# Shaping a nanobody against PemK

A tryptophan on one of the strands of PemK, a growth inhibitor from Sphingomonas, is the landmark of this binding site. Other strand residues, a helical face and a loop containing proline surround it.

Target sequence: MTDFRPGALARVPFPYVDKNRLSHRPAVVVAVVPDGPEGPLLWVLMVTSAENPRWPGDIDVIDNHAAVGLPAPSLIRTAKIATVAARDAEWRGDIGPDLWAAVCERLGRHAQAWQSA

Starting nanobody (VHH): QVQLVESGGGLVQAGGSLRLSCAASGRTFSIVPAGWFRQAQGKEREFVATIGSSGGSTYYTNSVKGRFTISRDDATNTVYLQMNSLKPEDTAIYYCAALQARKRPVSGIWVVTLYWGQGTQVTVSS

Computed backbone of the complex, before any changes:
């Protein structure tokens, strides 16, 4: 049983549309959601390659990617939160306090932008 | 203090429908993900449905798929659970949970917290 915490880095399943083949992607855990009969769920931020176009709120993990357990320069995509089962996720590390603080700030910015509309 | 307030529970006959609502008391809620959970007497709390921050990503436990629909109204910052074709095994206290980002007043540091409502009883009679 994997014991995830907010700020954890995980590999999570990401199905391809044109094939019945699962691929795994890095993701940042932002919450562990309570136990069900299948175990806990995770709310995660998807992580993508730094070569992809930027979205508002993306956090760069360029020079420090290896230190946090990412294989390549990456973007933490704070605008895109997904749900995955914890039993399907594989723990890979922790993004650390500085990146976690940046994640929290970006999530707060998204909330403020919606309120101003 | 931020609280999530569930409403819409009650007693309904099997095959009937209920719509649950979840809204914040006090502050305007962040649009980060929200979910519905339930706890039947003598059982552990279990996941029912979640909706992501982008408004399109939903996920349901197998026993409610096709019968329950989670939705969010971003203008009112309210999360809903439409429950159709209700069964006696759906009887439970239903809780709303949401992830909130807020800035601590003294330090100015943003924190993310998982908040829970107090629950609303749903009873499905045969």
């Amino acid at each position: 049983m994997t014991d995830f915490r907010p700020g954890a880095l995980a590999r999570v399943p990401f199905p391809y549309v044109d094939k019945n083949r699962l691929s795994h992607r890095p993701a940042v855990v932002v919450a562990v959601v309570p136990d069900g009969p299948e175990g806990p769920l995770l709310w995660v931020l998807m992580v993508t390659s730094a070569e992809n176009p930027r979205w508002p709120g993306d956090i760069d993990v360029i020079d420090n990617h290896a230190a946090v357990g990412l294989p390549a320069p990456s973007l933490i995509r704070t605008a895109k939160i997904a749900t995955v089962a914890a039993r399907d996720a594989e723990w890979r590390g922790d993004i650390g306090p500085d990146l976690w603080a940046a994640v929290c700030e970006r999530l707060g910015r998204h909330a403020q932008a919606w309120q101003s509309a | 203090q931020v609280q999530l307030v569930e409403s819409g529970g009650g007693l309904v006959q099997a095959g009937g429908s209920l719509r649950l609502s979840c809204a914040a008391s006090g502050r305007t809620f962040s649009i980060v993900p929200a979910g519905w959970f339930r706890q039947a007497q003598g059982k552990e709390r279990e996941f029912v449905a979640t909706i992501g921050s982008s408004g399109g990503s939903t996920y349901y436990t197998n026993s409610v798929k096709g019968r329950f629909t989670i939705s969010r109204d971003d203008a009112t910052n309210t999360v809903y659970l439409q429950m159709n074709s209700l069964k006696p095994e759906d009887t439970a206290i239903y809780y709303c949970a949401a992830l909130q980002a807020r800035k601590r007043p003294v330090s100015g540091i943003w924190v993310v917290t998982l908040y829970w409502g107090q629950g609303t009883q749903v009873t499905v009679s045969s």

Structures and outcomes here are all computed, so each verdict describes a predicted interface that no experiment has checked. Residues are numbered sequentially along each chain, not by an antibody scheme. Every round changes the incumbent, the best nanobody so far, and is compared with it.

## CDR1 and CDR2 along the strands and helix

Q: What happens when CDR1 takes Val32Ile?

A: Predicted binding is stronger, and this design becomes the incumbent. Like valine, isoleucine rests on the target's Ile81 and Leu107, and its extra carbon may fill that hydrophobic space more fully. The binder's Ser30 also gains a hydrogen bond to the backbone of target Ala111.

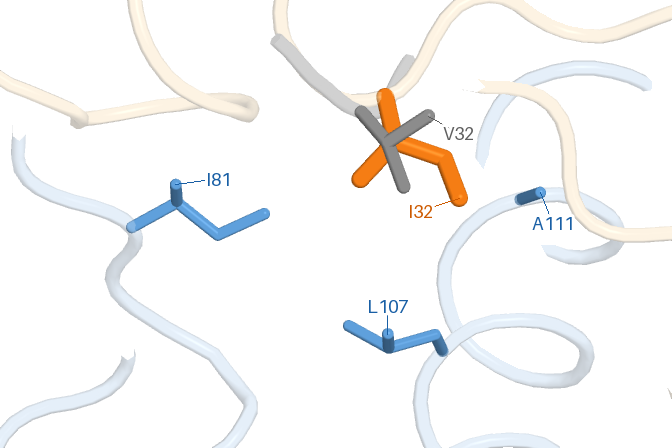
Val32Ile, with the old side chain in gray, the new one in orange, and target Ile81, Leu107 and Ala111 in blue. These views use one predicted model apiece and draw its polar contacts as dashes; the description keeps to bonds found in a majority of the models.

Q: How does Ser54Gly, in CDR2, fare?

A: Predicted binding is about the same, so the incumbent stays. Serine lies against the target's Trp114, whereas glycine only grazes it and Ala79. The serine contact seems to contribute little.

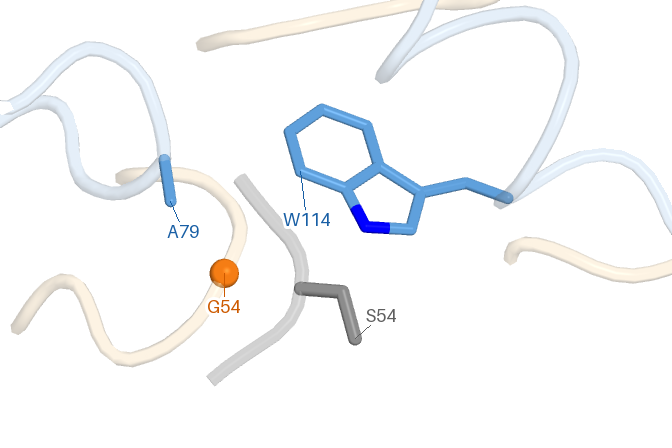
Ser54Gly beside target Ala79 and Trp114.

Q: What comes of Pro33Ile in CDR1?

A: It is superior by the score and is carried forward. Both residues sit on the target's Trp43 and Ile81, but isoleucine may cover them better or relax the loop's backbone. The binder's Phe37 gains contact with target Pro34, while its Ser53 loses a hydrogen bond and its Ser54 and Ala101 lose packing.

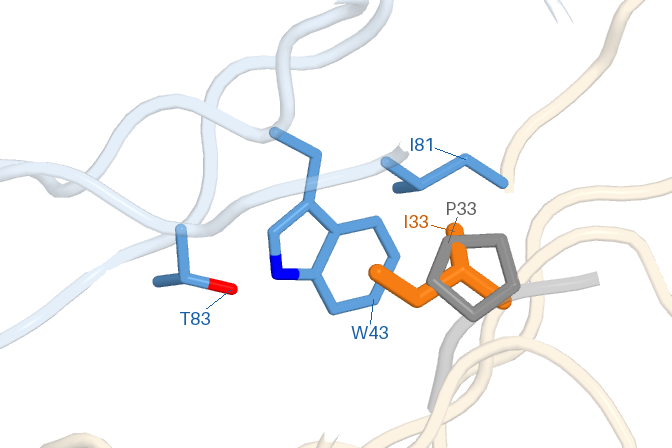
Pro33Ile with target Trp43, Ile81 and Thr83.

Q: Back at CDR1 position 32, what does Ile32Leu do?

A: The score is essentially level, and isoleucine remains. In the incumbent it now rests on the target's Leu107 alone; leucine keeps that contact and reaches Trp114. The binder's Phe37 trades target Pro34 for Leu41. Either hydrophobic shape appears to suit this spot.

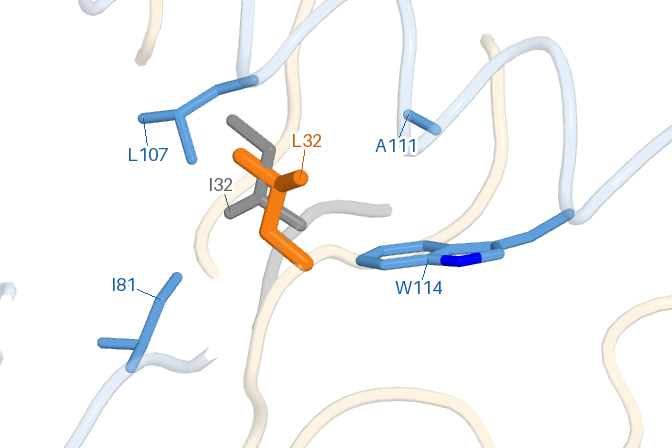
Ile32Leu among target Ile81, Leu107, Ala111 and Trp114.

Q: And Gly35Pro, at the end of CDR1?

A: Predicted binding is far weaker, and the change is dropped. Glycine only brushes the target's Trp43, yet with proline the nanobody has no reliably modelled placement. A rigid ring that removes a backbone hydrogen bond donor may distort the binder's own strand or crowd the tryptophan.

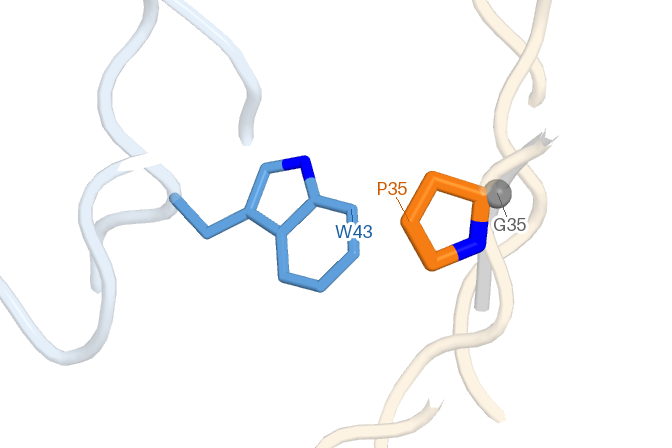
Gly35Pro laid onto the earlier design's pose, beside target Trp43.

## CDR3 and its CDR1 neighbours

Q: What follows from pairing Phe29Gly in CDR1 with Leu99Tyr in CDR3?

A: The pair is far inferior by the score and is discarded. In the incumbent, Phe29 makes a backbone hydrogen bond to the target's Gln115, and Leu99 nestles against its Val30, Ala31 and Trp43. The variant yields no trustworthy arrangement. Glycine may loosen CDR1, or tyrosine may be too bulky, but the effects cannot be separated.

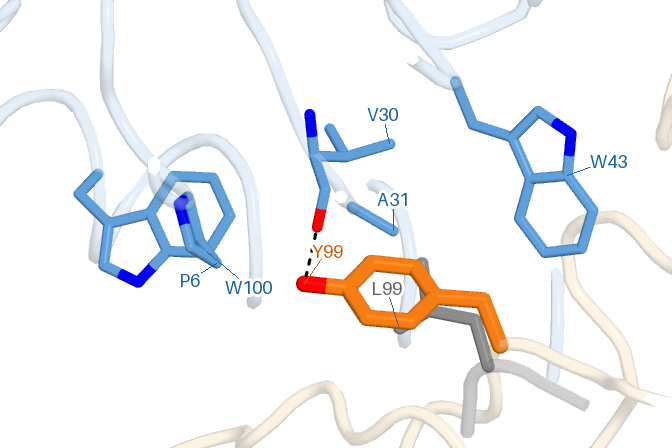
Leu99Tyr with target Val30, Ala31, Trp43 and Trp100.

Q: How do Ile33Leu in CDR1 and Ala101Leu in CDR3 work together?

A: Predicted binding is much weaker, so neither is kept. Leu33 retains the target's Trp43 and Ile81. Where Ala101 only skims target Leu107 and Gly108, Leu101 presses on Cys104 and Leu107. The nanobody shifts, and its Leu99 loses target Val30. Added bulk may be pushing it out of place, though either change could be responsible.

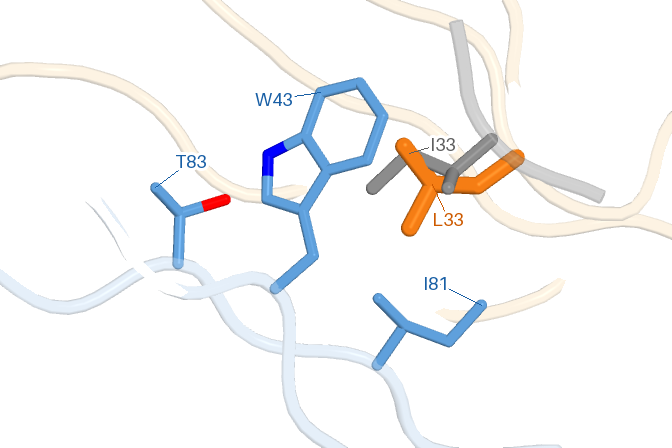
Ile33Leu with target Trp43, Ile81 and Thr83.

Q: Where does Trp110Tyr, in CDR3, leave the design?

A: Roughly where it stands by the score, so tryptophan stays. Both rings lie along the target's helix at Cys104, Glu105 and Gly108. Tyrosine replaces packing on target Gln112 with a hydrogen bond, while the binder's Ser30 loses one to target Gln115. The small glycine probably leaves room for either flat ring.

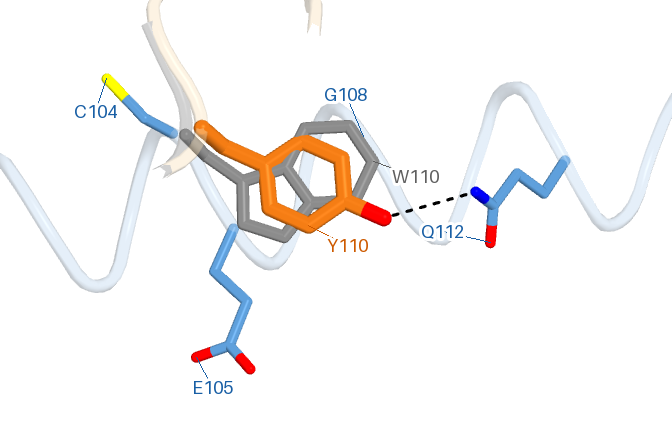
Trp110Tyr against target Cys104, Glu105, Gly108 and Gln112.

Q: One residue along in CDR3, what about Val111Trp?

A: Predicted binding is weaker, and valine is retained. Neither side chain does more than graze the target's Cys104, so the larger ring adds no real packing of its own. The binder's Val112 even gains target Trp100, and the contacts do not explain the decline.

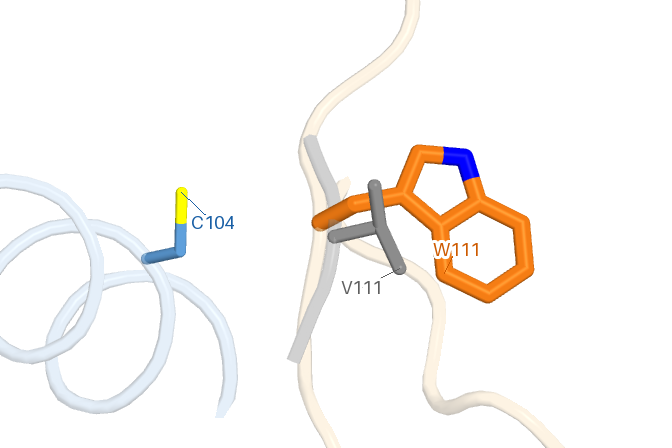
Val111Trp near target Cys104.

Q: What if Ile32Leu in CDR1 is combined with Ala101Leu in CDR3?

A: The combination is far inferior by the score and is set aside. Position 32 keeps the target's Leu107, and Leu101 again meets its Cys104 and Leu107. The binder's Lys103 gains a salt bridge to target Glu105, but its Trp110 loses target Gly108 and its Phe37 loses target Pro34. Since Ile32Leu alone is neutral, suspicion falls on Leu101, perhaps wedged against the helix.

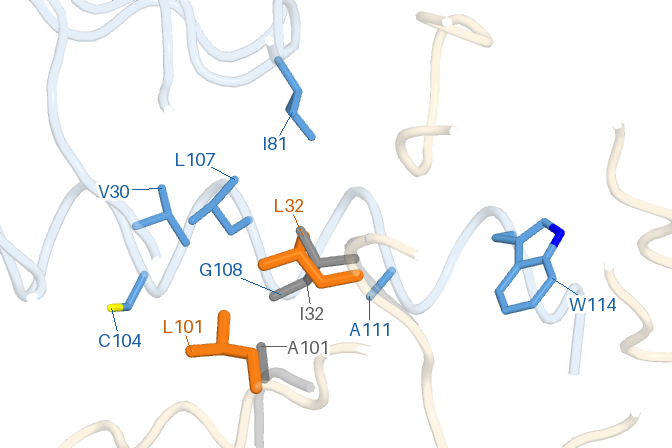
Ile32Leu and Ala101Leu, with target residues including Cys104, Leu107 and Gly108.

## Where the strands meet the helix

Q: What is the effect of Gly52Val in CDR2 together with Val112Leu in CDR3?

A: Predicted binding is stronger, and both enter the incumbent. Gly52 has no lasting target contact, whereas valine packs against the target's Ile81. Val112 meets only target Cys104, while leucine also reaches Val30, Trp100 and Leu107. The binder's Ile33 gives up target Ile81, and its Thr50 gives up target Trp43. Both changes plausibly fill hydrophobic space, but neither can be credited alone.

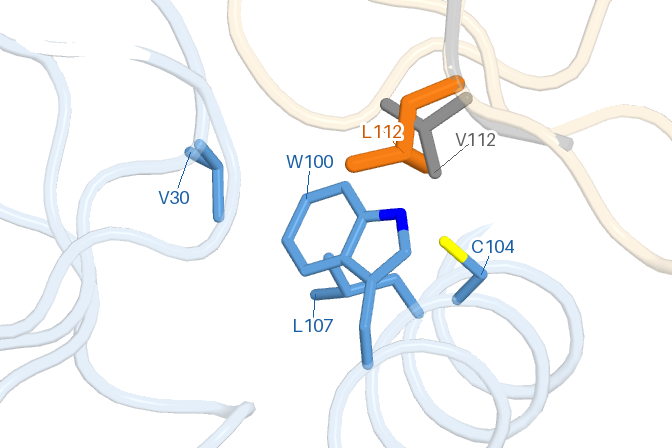
Val112Leu among target Val30, Trp100, Cys104 and Leu107.

Q: How does the design respond to Ser53Trp in CDR2?

A: Predicted binding hardly moves, and serine stays. Tryptophan turns a faint touch on the target's Trp114 into real packing, but the binder's Phe37 loses target Trp43. A gain at the edge may be offset by a loss nearer the centre.

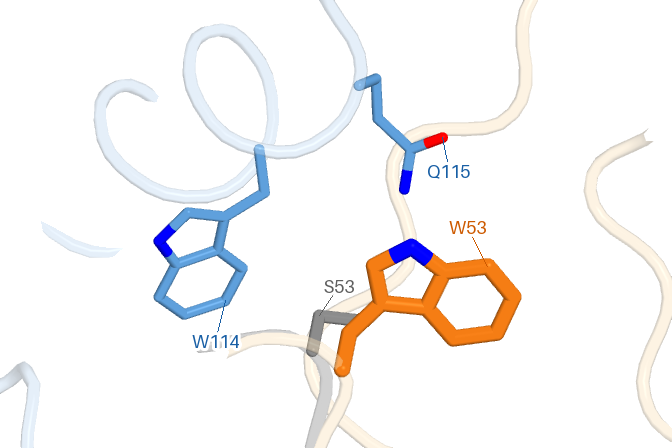
Ser53Trp beside target Trp114 and Gln115.

Q: What if Ile32Val and Ile33Pro restore the original CDR1?

A: The result is far inferior by the score, so both isoleucines remain. Val32 still meets the target's Leu107, and Pro33 meets its Trp43 and Ile81. However, the binder's Phe29 loses its backbone bond to target Gln115, and framework Phe37 and Arg45 leave target Pro34. The isoleucine pair may help seat the whole nanobody.

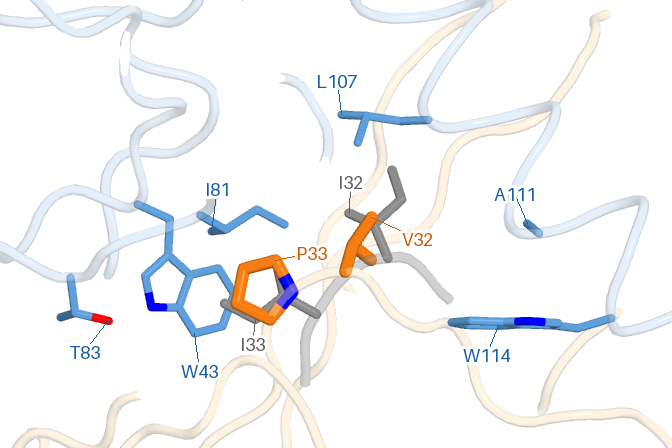
Ile32Val and Ile33Pro, with target residues including Trp43, Ile81 and Leu107.

Q: What do Ser30Ile in CDR1 and Leu112Met in CDR3 bring?

A: Much weaker predicted binding, and the incumbent stands. Each keeps its target partners: Ala111 for position 30, and Val30, Trp100, Cys104 and Leu107 for position 112. The binder's Thr50 gains a hydrogen bond to target Thr83, while its Phe37 and Arg45 lose target Pro34. The local contacts do not reveal which change causes the drop.

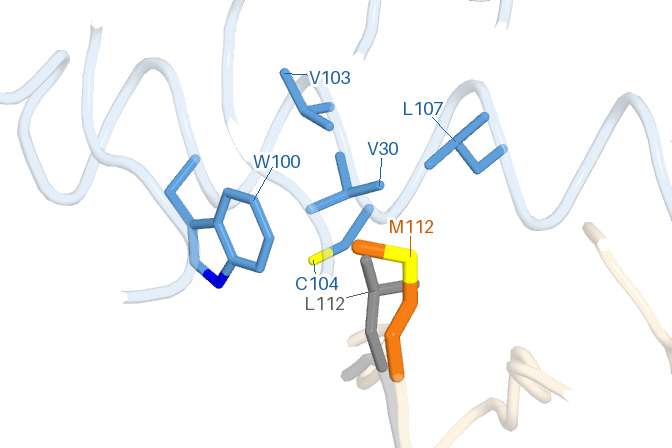
Leu112Met among target Val30, Trp100, Val103, Cys104 and Leu107.

## The rim and the centre of the site

Q: How do Ser30Arg in CDR1 and Ile109Lys in CDR3 compare with the incumbent?

A: They are about even with it by the score and are not adopted. Serine touches the target's Ala111, and the longer arginine extends to Gln112 and Gln115 as well. Position 109 has no persistent contact before or after. Both positive charges probably remain exposed to water, where they cost little.

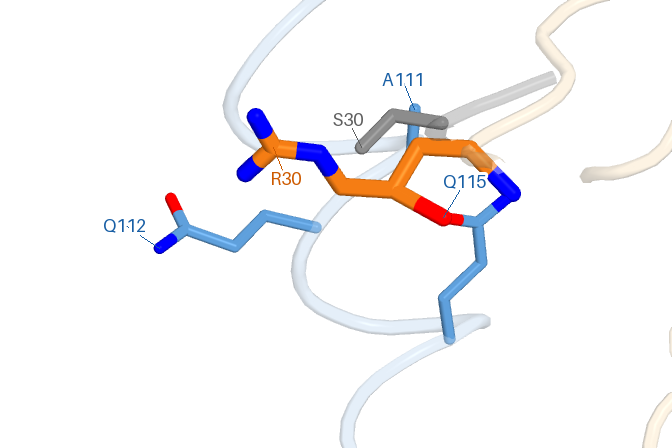
Ser30Arg with target Ala111, Gln112 and Gln115.

Q: What does Ser54Thr do in CDR2?

A: Predicted binding is practically unchanged, so serine is kept. It now only brushes the target's Ala79 and Trp114, and threonine adds an equally faint touch on His110. As with glycine, this rim position seems indifferent to which small residue it holds.

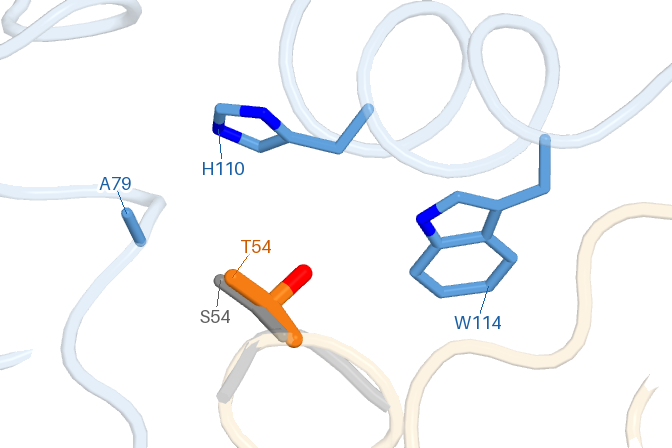
Ser54Thr near target Ala79, His110 and Trp114.

Q: How does Leu99Asp play out in CDR3?

A: Predicted binding is far weaker, and leucine stays. Aspartate abandons the target's Val30, Ala31 and Trp43, instead touching its Pro56 and hydrogen bonding to the backbone of its Gly57. The binder's Leu114 also loses target Trp43. Burying a charge in the original hydrophobic patch is costly, which likely explains the move.

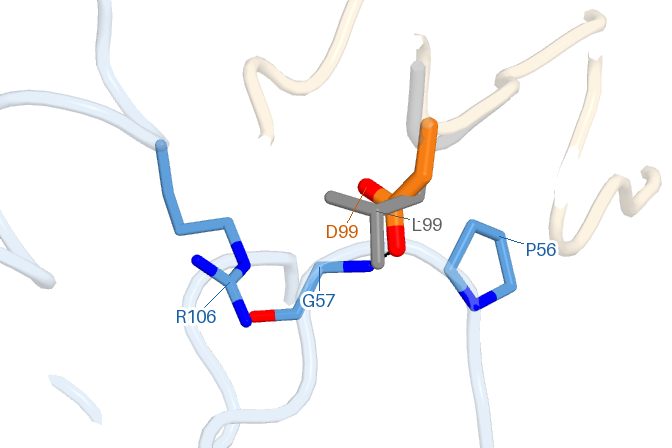
Leu99Asp, with the old binder laid onto the new pose, near target Pro56, Gly57 and Arg106.

Q: What about Leu112Pro in CDR3?

A: It is far inferior by the score and is not carried forward. Proline keeps the target's Trp100 and Cys104 but loses its Val30 and Leu107. The binder's Phe37 also leaves target Pro34 and Trp43. The short ring probably underfills the pocket and may bend CDR3.

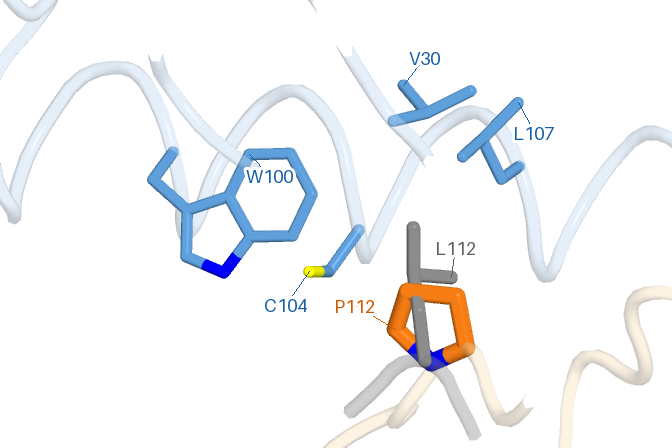
Leu112Pro with target Val30, Trp100, Cys104 and Leu107.

## The whole interface

The best design carries Val32Ile, Pro33Ile, Gly52Val and Val112Leu. Its interface is confidently modelled, and its predicted binding is far stronger than the starting nanobody's.

Final sequence: QVQLVESGGGLVQAGGSLRLSCAASGRTFSIIIAGWFRQAQGKEREFVATIVSSGGSTYYTNSVKGRFTISRDDATNTVYLQMNSLKPEDTAIYYCAALQARKRPVSGIWVLTLYWGQGTQVTVSS

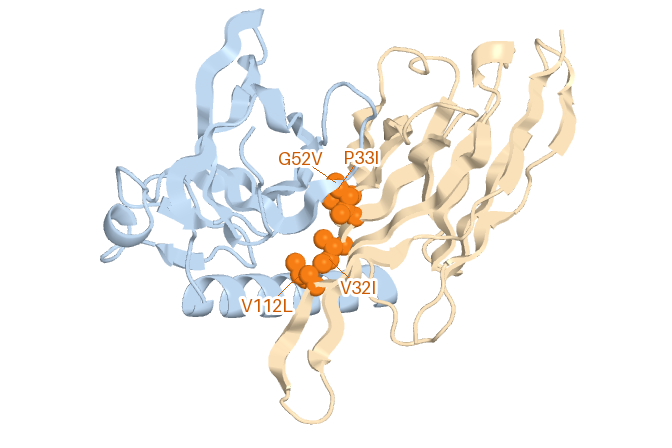
The final complex, with the target in pale blue, the binder in pale orange and the side chains that differ from the start as orange spheres.

The predictions favor well-fitted hydrophobic side chains on this target. Binder Ile33, Leu99 and Leu114 gather around target Trp43, with isoleucine or leucine at position 32 against target Leu107. The paired Val52 and Leu112 cover target Ile81 and the pocket of Val30, Trp100, Cys104 and Leu107. Binder position 110 takes tryptophan or tyrosine along the helix, and framework Phe37, Arg45 and Trp116 meet target Pro34, a contact that several much poorer variants partly lose.

Binder positions 30, 53, 54 and 109 accept some substitutions without predicted benefit. The predictions argue against a negative charge at binder position 99, proline at 35 or 112, tryptophan at 111 and, probably, extra bulk at 101. Overall, they favor filling hydrophobic gaps while leaving the nanobody seated around target Trp43.